# Fitting a nanobody to a DUF4258 domain

The binder covers a patch of a DUF4258 domain-containing protein that includes a proline-glycine turn, a run of acidic side chains, exposed strands and the start of a helix. It is a nanobody (VHH), reaching this surface with its three CDR loops and part of its framework.

Target sequence: MSDLLPFPLSKKKALEIIRELSIGSERVFYSKHARSRMIEREITMPDVMECLRRGQVTDGPYQAPGGDWRFTISWFRAGSPLQIVGAIDVDEDGKYLVIVTTMQRER

Starting nanobody: EVQLVESGGGLVQPGGSLRLSCAASGRISSVHYEGWYRQAPGKGRELVAGIYVRVNLIGYADSVKGRFTISRDNAKNTLYLQMNSLRPEDTAVYYCAFTTWDRDGDYIDRYVYWGQGTLVTVSS

Structure prediction before any mutation:
């Protein structure tokens, strides 16, 4: 119970948590900013989930002022890297992910 | 408007103790995380201790474990940091921060409110 979110959080442990939480979609939430970026870039929720399930952490984790652990995870989509900035946090039901923003460079 | 005001800083000798307070004025709803941060001269701001208030989960930076204790008083809407066995390297401006969430279905947006800081100097 007291170890819901280990401190400090290593890259290896962060990836384990990301994989665990991305098995289903019920513990993956989105910021309004991330949703807007997804619409703008035509990135779908399945694209995001594939990146969480198969990608590699390319930045972080580091603890943000709100107590959450920020990371960037990256995976190829349509011939170019899709990058997701996410956060690992906890609530009454346990650990969860928030998709903070998405990026994909056009070719 | 929400304001956070830190107090309790000052000059203290090594080995001494201080208790910092962070009082919130205004209405804050949906508080998720309450934390103490510090910034030494020429360094970045670092987390000292925090509480995930909804699950009462507490975390400490390794450098302060066993010496500092974070606590809160819900009736007074006040966050505390009890600092014992103070060392010169604890010298910093200490800030409190409250994080709130706006959860609406599948959306979570976060807002951080910062205090203005209170100086702690540990020196002979």

All structures and changes in binding here come from computation, not experiment. Numbering runs sequentially along each chain, without an antibody scheme, and residues belong to the binder unless marked as the target's. Each design is compared with the baseline, the best design so far, and its replacements are carried forward only if it improves on that baseline.

## The glycine turn and the acidic patch

Q: Tyr33, in CDR1, lies against the target's Gly66 and Gly67. What does Y33R do?

A: Predicted affinity is much lower, and no reliable pose emerges. Glycines have no side chains, so they expose backbone that a flat ring can cover. A flexible, charged arginine probably makes a poor substitute.

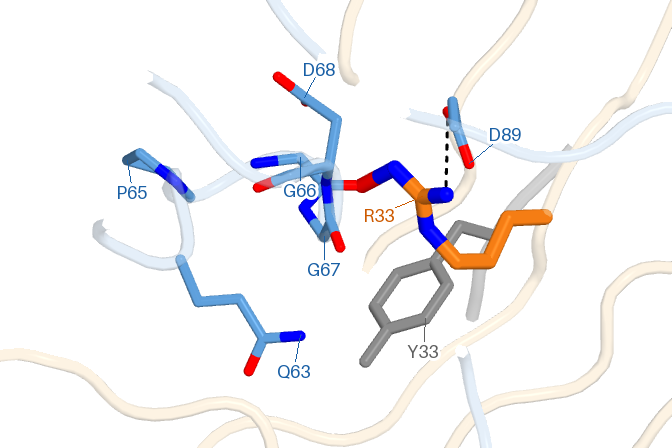
Y33R near the target's Gly66 and Gly67, with the old side chain gray, the new one orange and target residues blue. Only one of the repeated predictions is pictured each time, with dashes for its possible hydrogen bonds; the text follows the consensus of the predictions, so the two can differ.

Q: Trp101, in CDR3, rests on the target's Tyr96. How does W101R fare?

A: Predicted affinity is higher, making this the baseline. Arg101 hydrogen-bonds to the target's Tyr96 and forms a salt bridge with its Asp91, while Arg103 loses its own bridge to that aspartate. Polar contacts may suit this acidic edge better than the bulky tryptophan does.

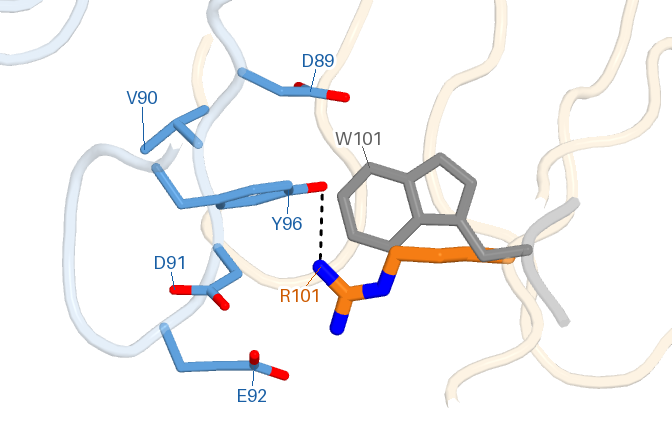
W101R beside the target's Asp91 and Tyr96.

Q: Val55, in CDR2, touches the target's Asp91 and Glu92. What follows from lengthening it with V55L?

A: Predicted affinity is about the same, so valine stays. Leucine also reaches the target's Val90, and Tyr52 gains a hydrogen bond to target Asp89. However, His32 no longer leans on that aspartate, Arg110 loses its bridge to it, and Tyr52 loses its packing against target Gly67. Gains and losses seem to cancel.

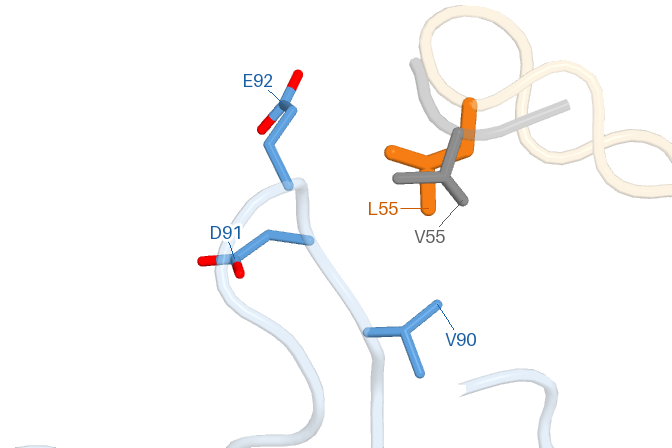
V55L beside the target's Val90, Asp91 and Glu92.

Q: Arg110, in CDR3, forms salt bridges with the target's Asp68 and Asp89 but sits near its like-charged Arg70. What is the effect of R110L?

A: The design has lower predicted affinity. Leucine still touches target Asp68 but cannot pair with a charge, and Arg101 loses its hydrogen bond to target Tyr96. Attraction to the aspartates probably outweighs repulsion from the target's arginine.

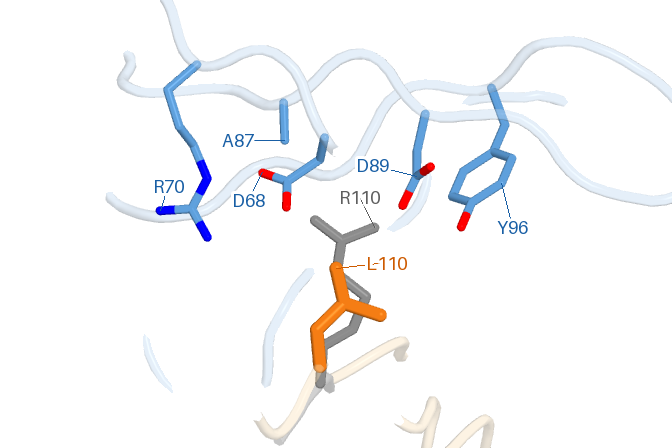
R110L among the target's Asp68, Arg70 and Asp89.

Q: Back at Tyr33, over the target's Gly66 and Gly67, how does the uncharged replacement Y33L do?

A: Predicted affinity falls sharply, and the complex cannot be modelled with confidence. Greasiness alone appears insufficient, perhaps because branched leucine lacks the ring's flat face.

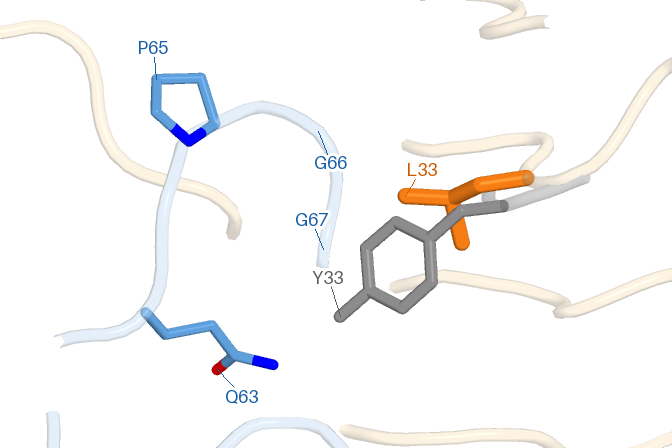
Y33L near the target's Pro65, Gly66 and Gly67.

## CDR3 along the strand and helix

Q: Asp109 touches the target's Lys32 and hydrogen-bonds to its backbone. What comes of D109Y?

A: Much lower predicted affinity results. Tyr109 finds no lasting partner, and the binder shifts. Tyr52 now meets target Phe7 and Tyr107 meets target Val98, but Tyr37 loses its packing on target Pro65, Arg101 its salt bridge, and Asp106 its backbone bond to target Tyr30. A small carboxylate accepts backbone hydrogen bonds well, so Asp109 probably holds the loop in place.

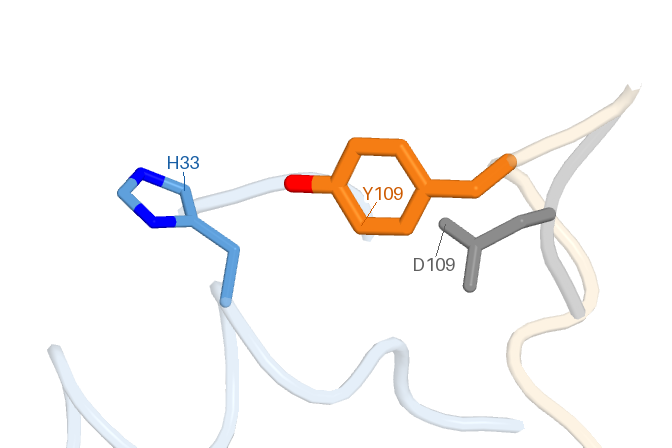
D109Y near the target's His33, with the old binder laid onto the new pose.

Q: Asp106 bonds backbone to backbone with the target's Tyr30, Tyr107 lies against the target's Tyr30 and Arg35, and Val112 grazes its Pro65. What happens with D106N, Y107I and V112L together?

A: Predicted affinity rises, and all three enter the baseline. Asn106 keeps the backbone bond, Ile107 adds contact with target Lys32, and Leu112 settles against target Pro65, although Leu47 loses contact with target Gln63. Closer nonpolar packing is a plausible reason, but no single replacement can be credited.

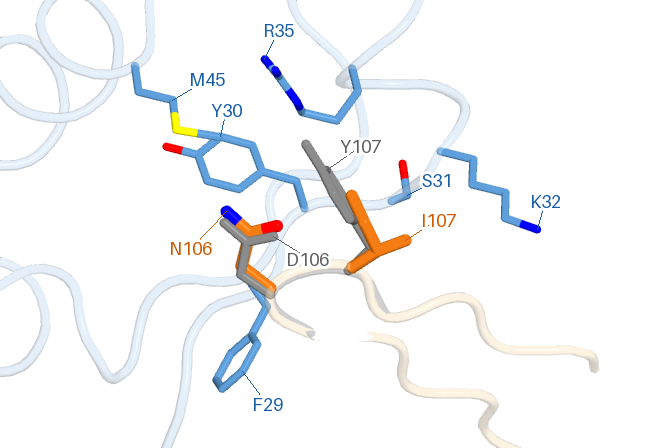
Y107I and D106N near the target's Tyr30, Lys32 and Arg35.

## CDR1, CDR2 and their neighbors

Q: In this baseline, Tyr33 still covers the target's Gly66 and Gly67. How does Y33R fare in the new setting?

A: Predicted affinity is far lower. This time there is a pose, with Arg33 touching target Gly67 and hydrogen-bonding to the backbone of target Gly66. Tyr52 gains contact with target Leu4, and Leu112 with target Gly66. But Tyr52 loses both its bond and its packing at target Gly67, and His32 its packing at target Asp89, suggesting that the ring also helps position its neighbors.

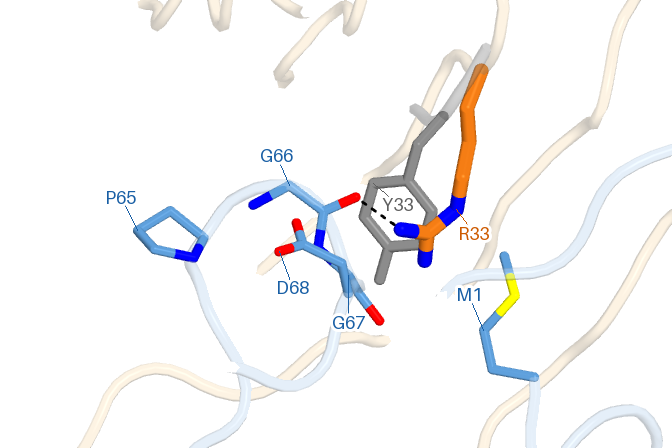
Y33R beside the target's Gly66 and Gly67.

Q: Leu57 touches the target's Met1, while Arg101 engages its Asp91 and Tyr96. What if both shrink, through L57V and R101A?

A: The pair gives much lower predicted affinity. Val57 touches target Leu4 instead, Ala101 makes no steady contact, and Ile107 leaves target Lys32. Alanine may be too small for its position, but the replacements cannot be judged separately.

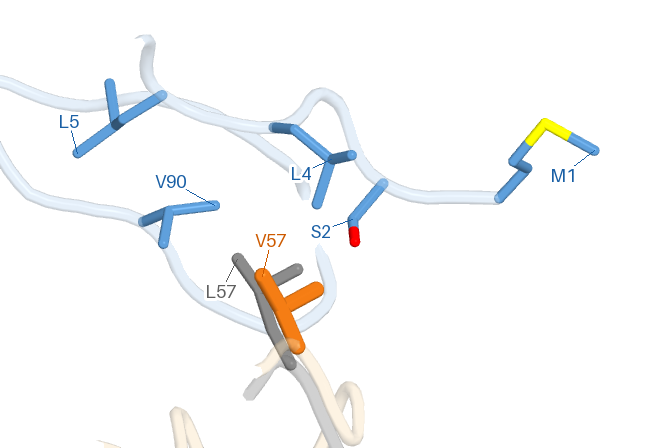
L57V near the target's Met1 and Leu4.

Q: Val55 rests against the target's Asp91 and Glu92. What does a polar ring do here, in V55H?

A: Predicted affinity drops steeply, with no dependable pose to explain it. Since leucine is tolerated, the site may prefer an aliphatic side chain to a rigid ring, despite the nearby acids.

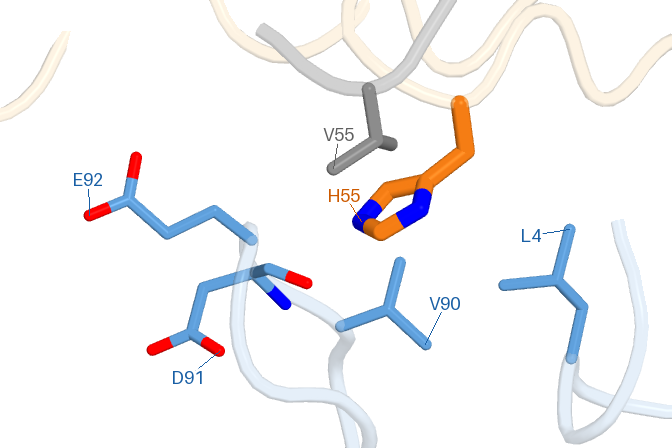
V55H near the target's Val90, Asp91 and Glu92.

Q: Tyr33 covers the target's glycines, and Gly105 brushes its Phe29. Tyr52 touches the target's Leu5, Gly67 and Val90 and bonds to that glycine's backbone. How do Y33L, Y52V and G105D fare together?

A: This design is far lower in predicted affinity. Leu33 touches only target Gly66, Val52 scarcely reaches target Val90, Asp105 still just brushes target Phe29, and Val55 loses contact with target Asp91. Removing both rings probably leaves the turn poorly covered, though Y33L alone causes a large drop in an earlier baseline.

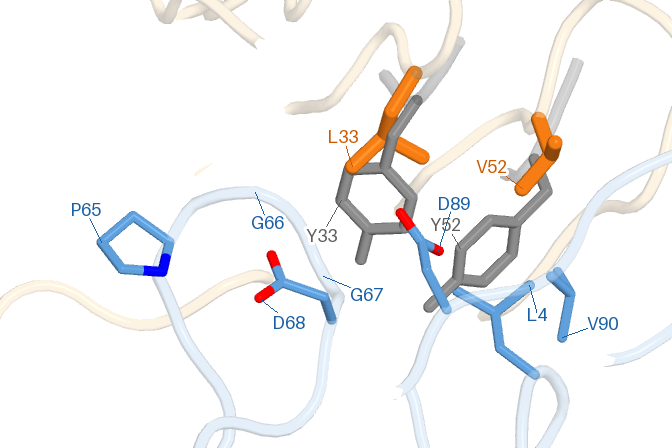
Y52V and Y33L around the target's Gly66, Gly67 and Val90.

Q: His32, in CDR1, leans on the target's Asp89 and hydrogen-bonds to it. What does a full positive charge do, in H32K?

A: Predicted affinity hardly moves, and histidine remains. Lysine forms a salt bridge with the same aspartate, while Arg101 loses its hydrogen bond to target Tyr96. Either side chain seems an adequate partner for the acid.

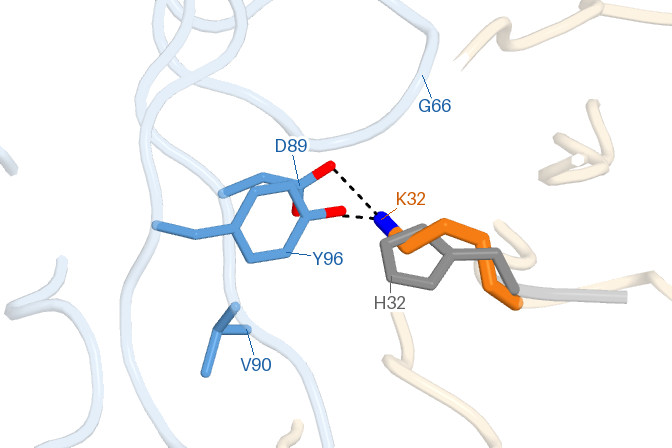
H32K beside the target's Asp89.

Q: Tyr52 contacts the target's Leu5, Gly67 and Val90, with a hydrogen bond to the glycine's backbone. What is the result of Y52R?

A: There is little change in predicted affinity, so the baseline stands. Arginine keeps the hydrogen bond and adds a salt bridge to target Asp89. The ring's packing disappears, as does that of His32 against the aspartate, which may offset the new bridge.

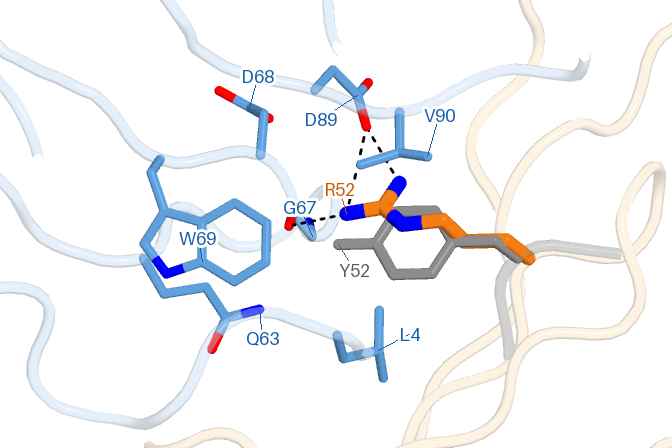
Y52R near the target's Gly67, Asp89 and Val90.

## The nonpolar patch and the proline-glycine turn

Q: Ile108 nestles among the target's Phe29, Tyr96 and Val98 and bonds backbone to backbone with its Tyr30. Leu112 lies on target Pro65, and Gly59 has no steady contact. What do G59S, I108E and L112G do?

A: Predicted affinity is greatly reduced, and no trustworthy pose is found. Burying a carboxylate among nonpolar groups is generally costly, and glycine has no side chain to cover the proline. Both are plausible causes, but none of the three replacements is isolated.

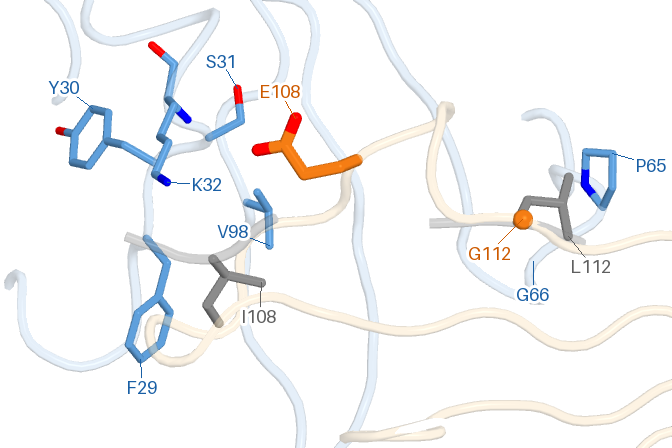
I108E and L112G near the target's Phe29, Val98 and Pro65, with the variant laid onto the earlier design's pose.

Q: Tyr33 sits on the target's Gly66 and Gly67, Arg103 on its Phe29, and Leu112 on its Pro65. How does the combination Y33E, R103K and L112Q perform?

A: It has much lower predicted affinity and an uncertain pose. The other results at position 33 make the missing ring a likely contributor, although lysine and glutamine may share the responsibility.

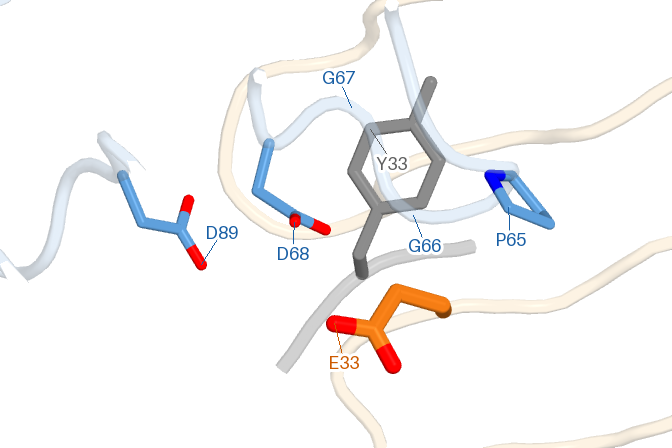
Y33E near the target's Gly66, Gly67 and Asp68.

Q: What about Y33D alone, putting a short acid where tyrosine meets the target's Gly66 and Gly67?

A: A large fall in predicted affinity follows, without a credible pose. Aspartate offers little surface to cover the turn, and its charge may be unwelcome near the target's Asp68.

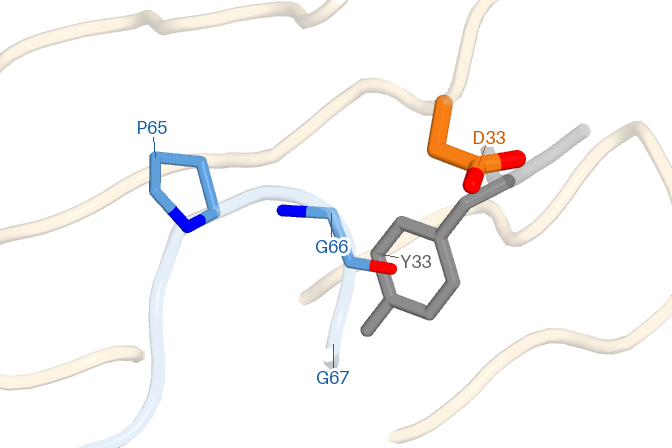
Y33D near the target's Pro65, Gly66 and Gly67.

## Around the acidic patch and the tip of CDR3

Q: Arg101 forms a salt bridge with the target's Asp91 and a hydrogen bond with its Tyr96, while Asp104 has no regular partner. What happens when R101L and D104V remove both charges?

A: Predicted affinity is higher, and both replacements are carried forward. Leu101 only skims target Tyr96, and Val104 makes no steady contact. Arg103 recovers its bridge to target Asp91. Arg110 settles against target Asp89 and away from target Arg70, losing its bridge to target Asp68. The benefit may therefore be indirect, and the contacts do not reveal which replacement supplies it.

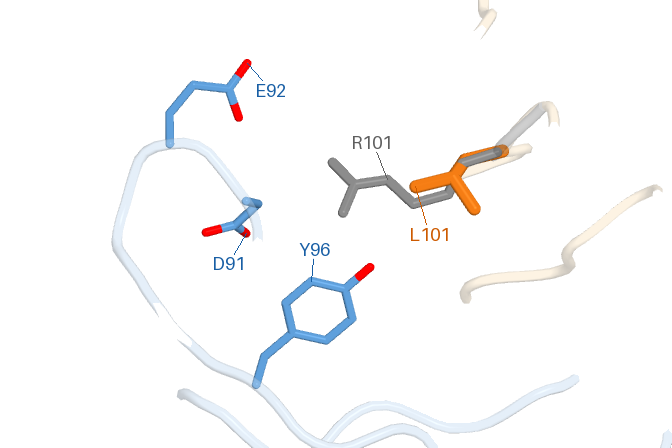
R101L near the target's Asp91 and Tyr96.

Q: Tyr52 still touches the target's Leu5, Gly67 and Val90 and bonds to the glycine's backbone. How does a smaller ring fare, in Y52H?

A: The design gains predicted affinity and becomes the baseline. Histidine gives up target Leu5 but keeps the other contacts and adds a hydrogen bond to target Asp89. Leu47 regains target Gln63, and Arg110 restores its bridge to target Asp68 while losing contact with target Val98. Unlike arginine, histidine reaches the acid while retaining ring packing, which may explain the gain.

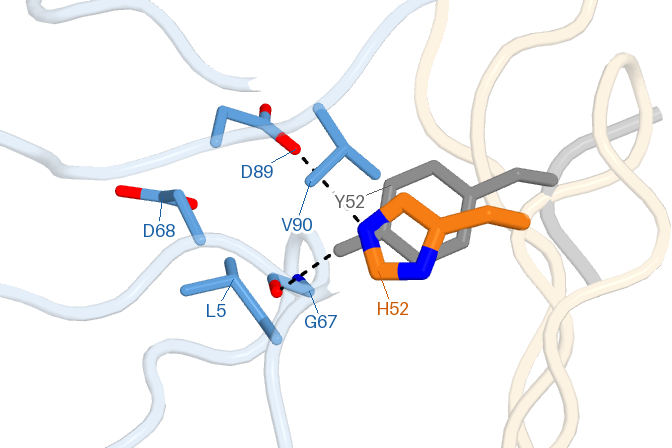
Y52H among the target's Gly67, Asp89 and Val90.

Q: Gly105 only just reaches the target's Phe29. What does the far larger side chain in G105W do?

A: Predicted affinity is essentially unchanged, so glycine stays. Tryptophan also makes only glancing contact with target Phe29, suggesting that its bulk points away from the interface.

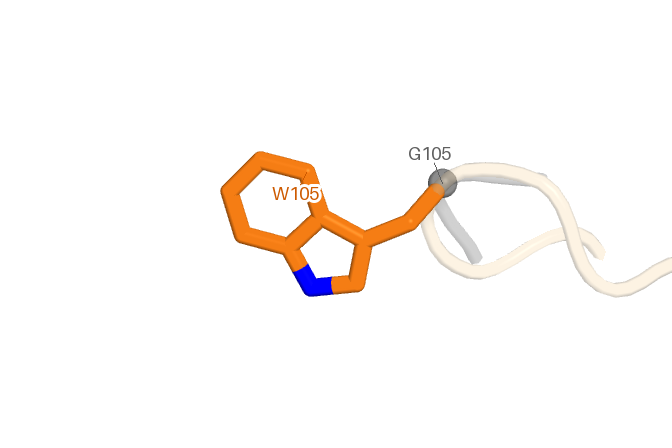
G105W, with no target residue close enough to be drawn.

## What this surface asks of a binder

The best design overall carries Y52H, W101L, D104V, D106N, Y107I and V112L. Its predicted affinity is much higher than the starting nanobody's, and its interface is modelled with confidence.

Final nanobody: EVQLVESGGGLVQPGGSLRLSCAASGRISSVHYEGWYRQAPGKGRELVAGIHVRVNLIGYADSVKGRFTISRDNAKNTLYLQMNSLRPEDTAVYYCAFTTLDRVGNIIDRYLYWGQGTLVTVSS

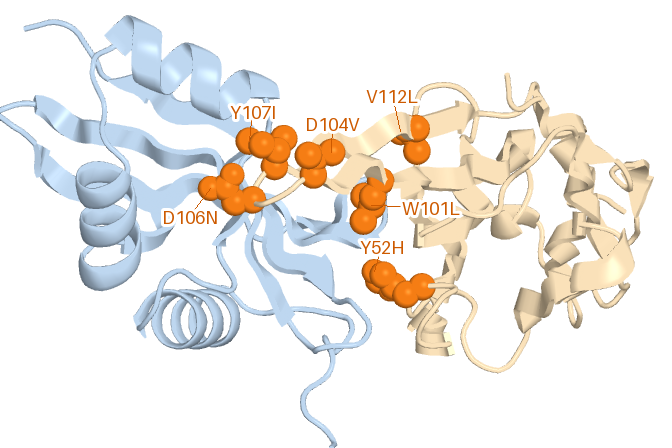
The final complex, with the target pale blue, the binder pale orange and side chains that differ from the start shown as orange spheres.

At the target's turn, the predictions favor tyrosine at position 33 over Gly66 and Gly67, with Tyr37, Leu112 and Trp114 gathered around target Pro65. At the acidic patch, they favor hydrogen-bond donors and positive charges: histidine or lysine at 32, a histidine ring at 52, and arginine at 110. Arg103 supplies the partner for target Asp91, and position 101 can then be nonpolar. Valine or leucine suits position 55.

Along the target's strand and helix, the favored design bonds the backbones of Asn106 and Ile108 to target Tyr30, seats Ile108 among nonpolar side chains, and uses Asp109 to hold the backbone of target Lys32. The preferences at 101, 108 and 112 are less certain because they rest on combined replacements.

The predictions argue against charged or aliphatic side chains at 33, histidine at 55, tyrosine at 109, loss of the charge at 110 and, more tentatively, an acid at 108. Extra bulk at 105 brings no predicted benefit, nor does a new salt bridge that comes at the cost of existing contacts.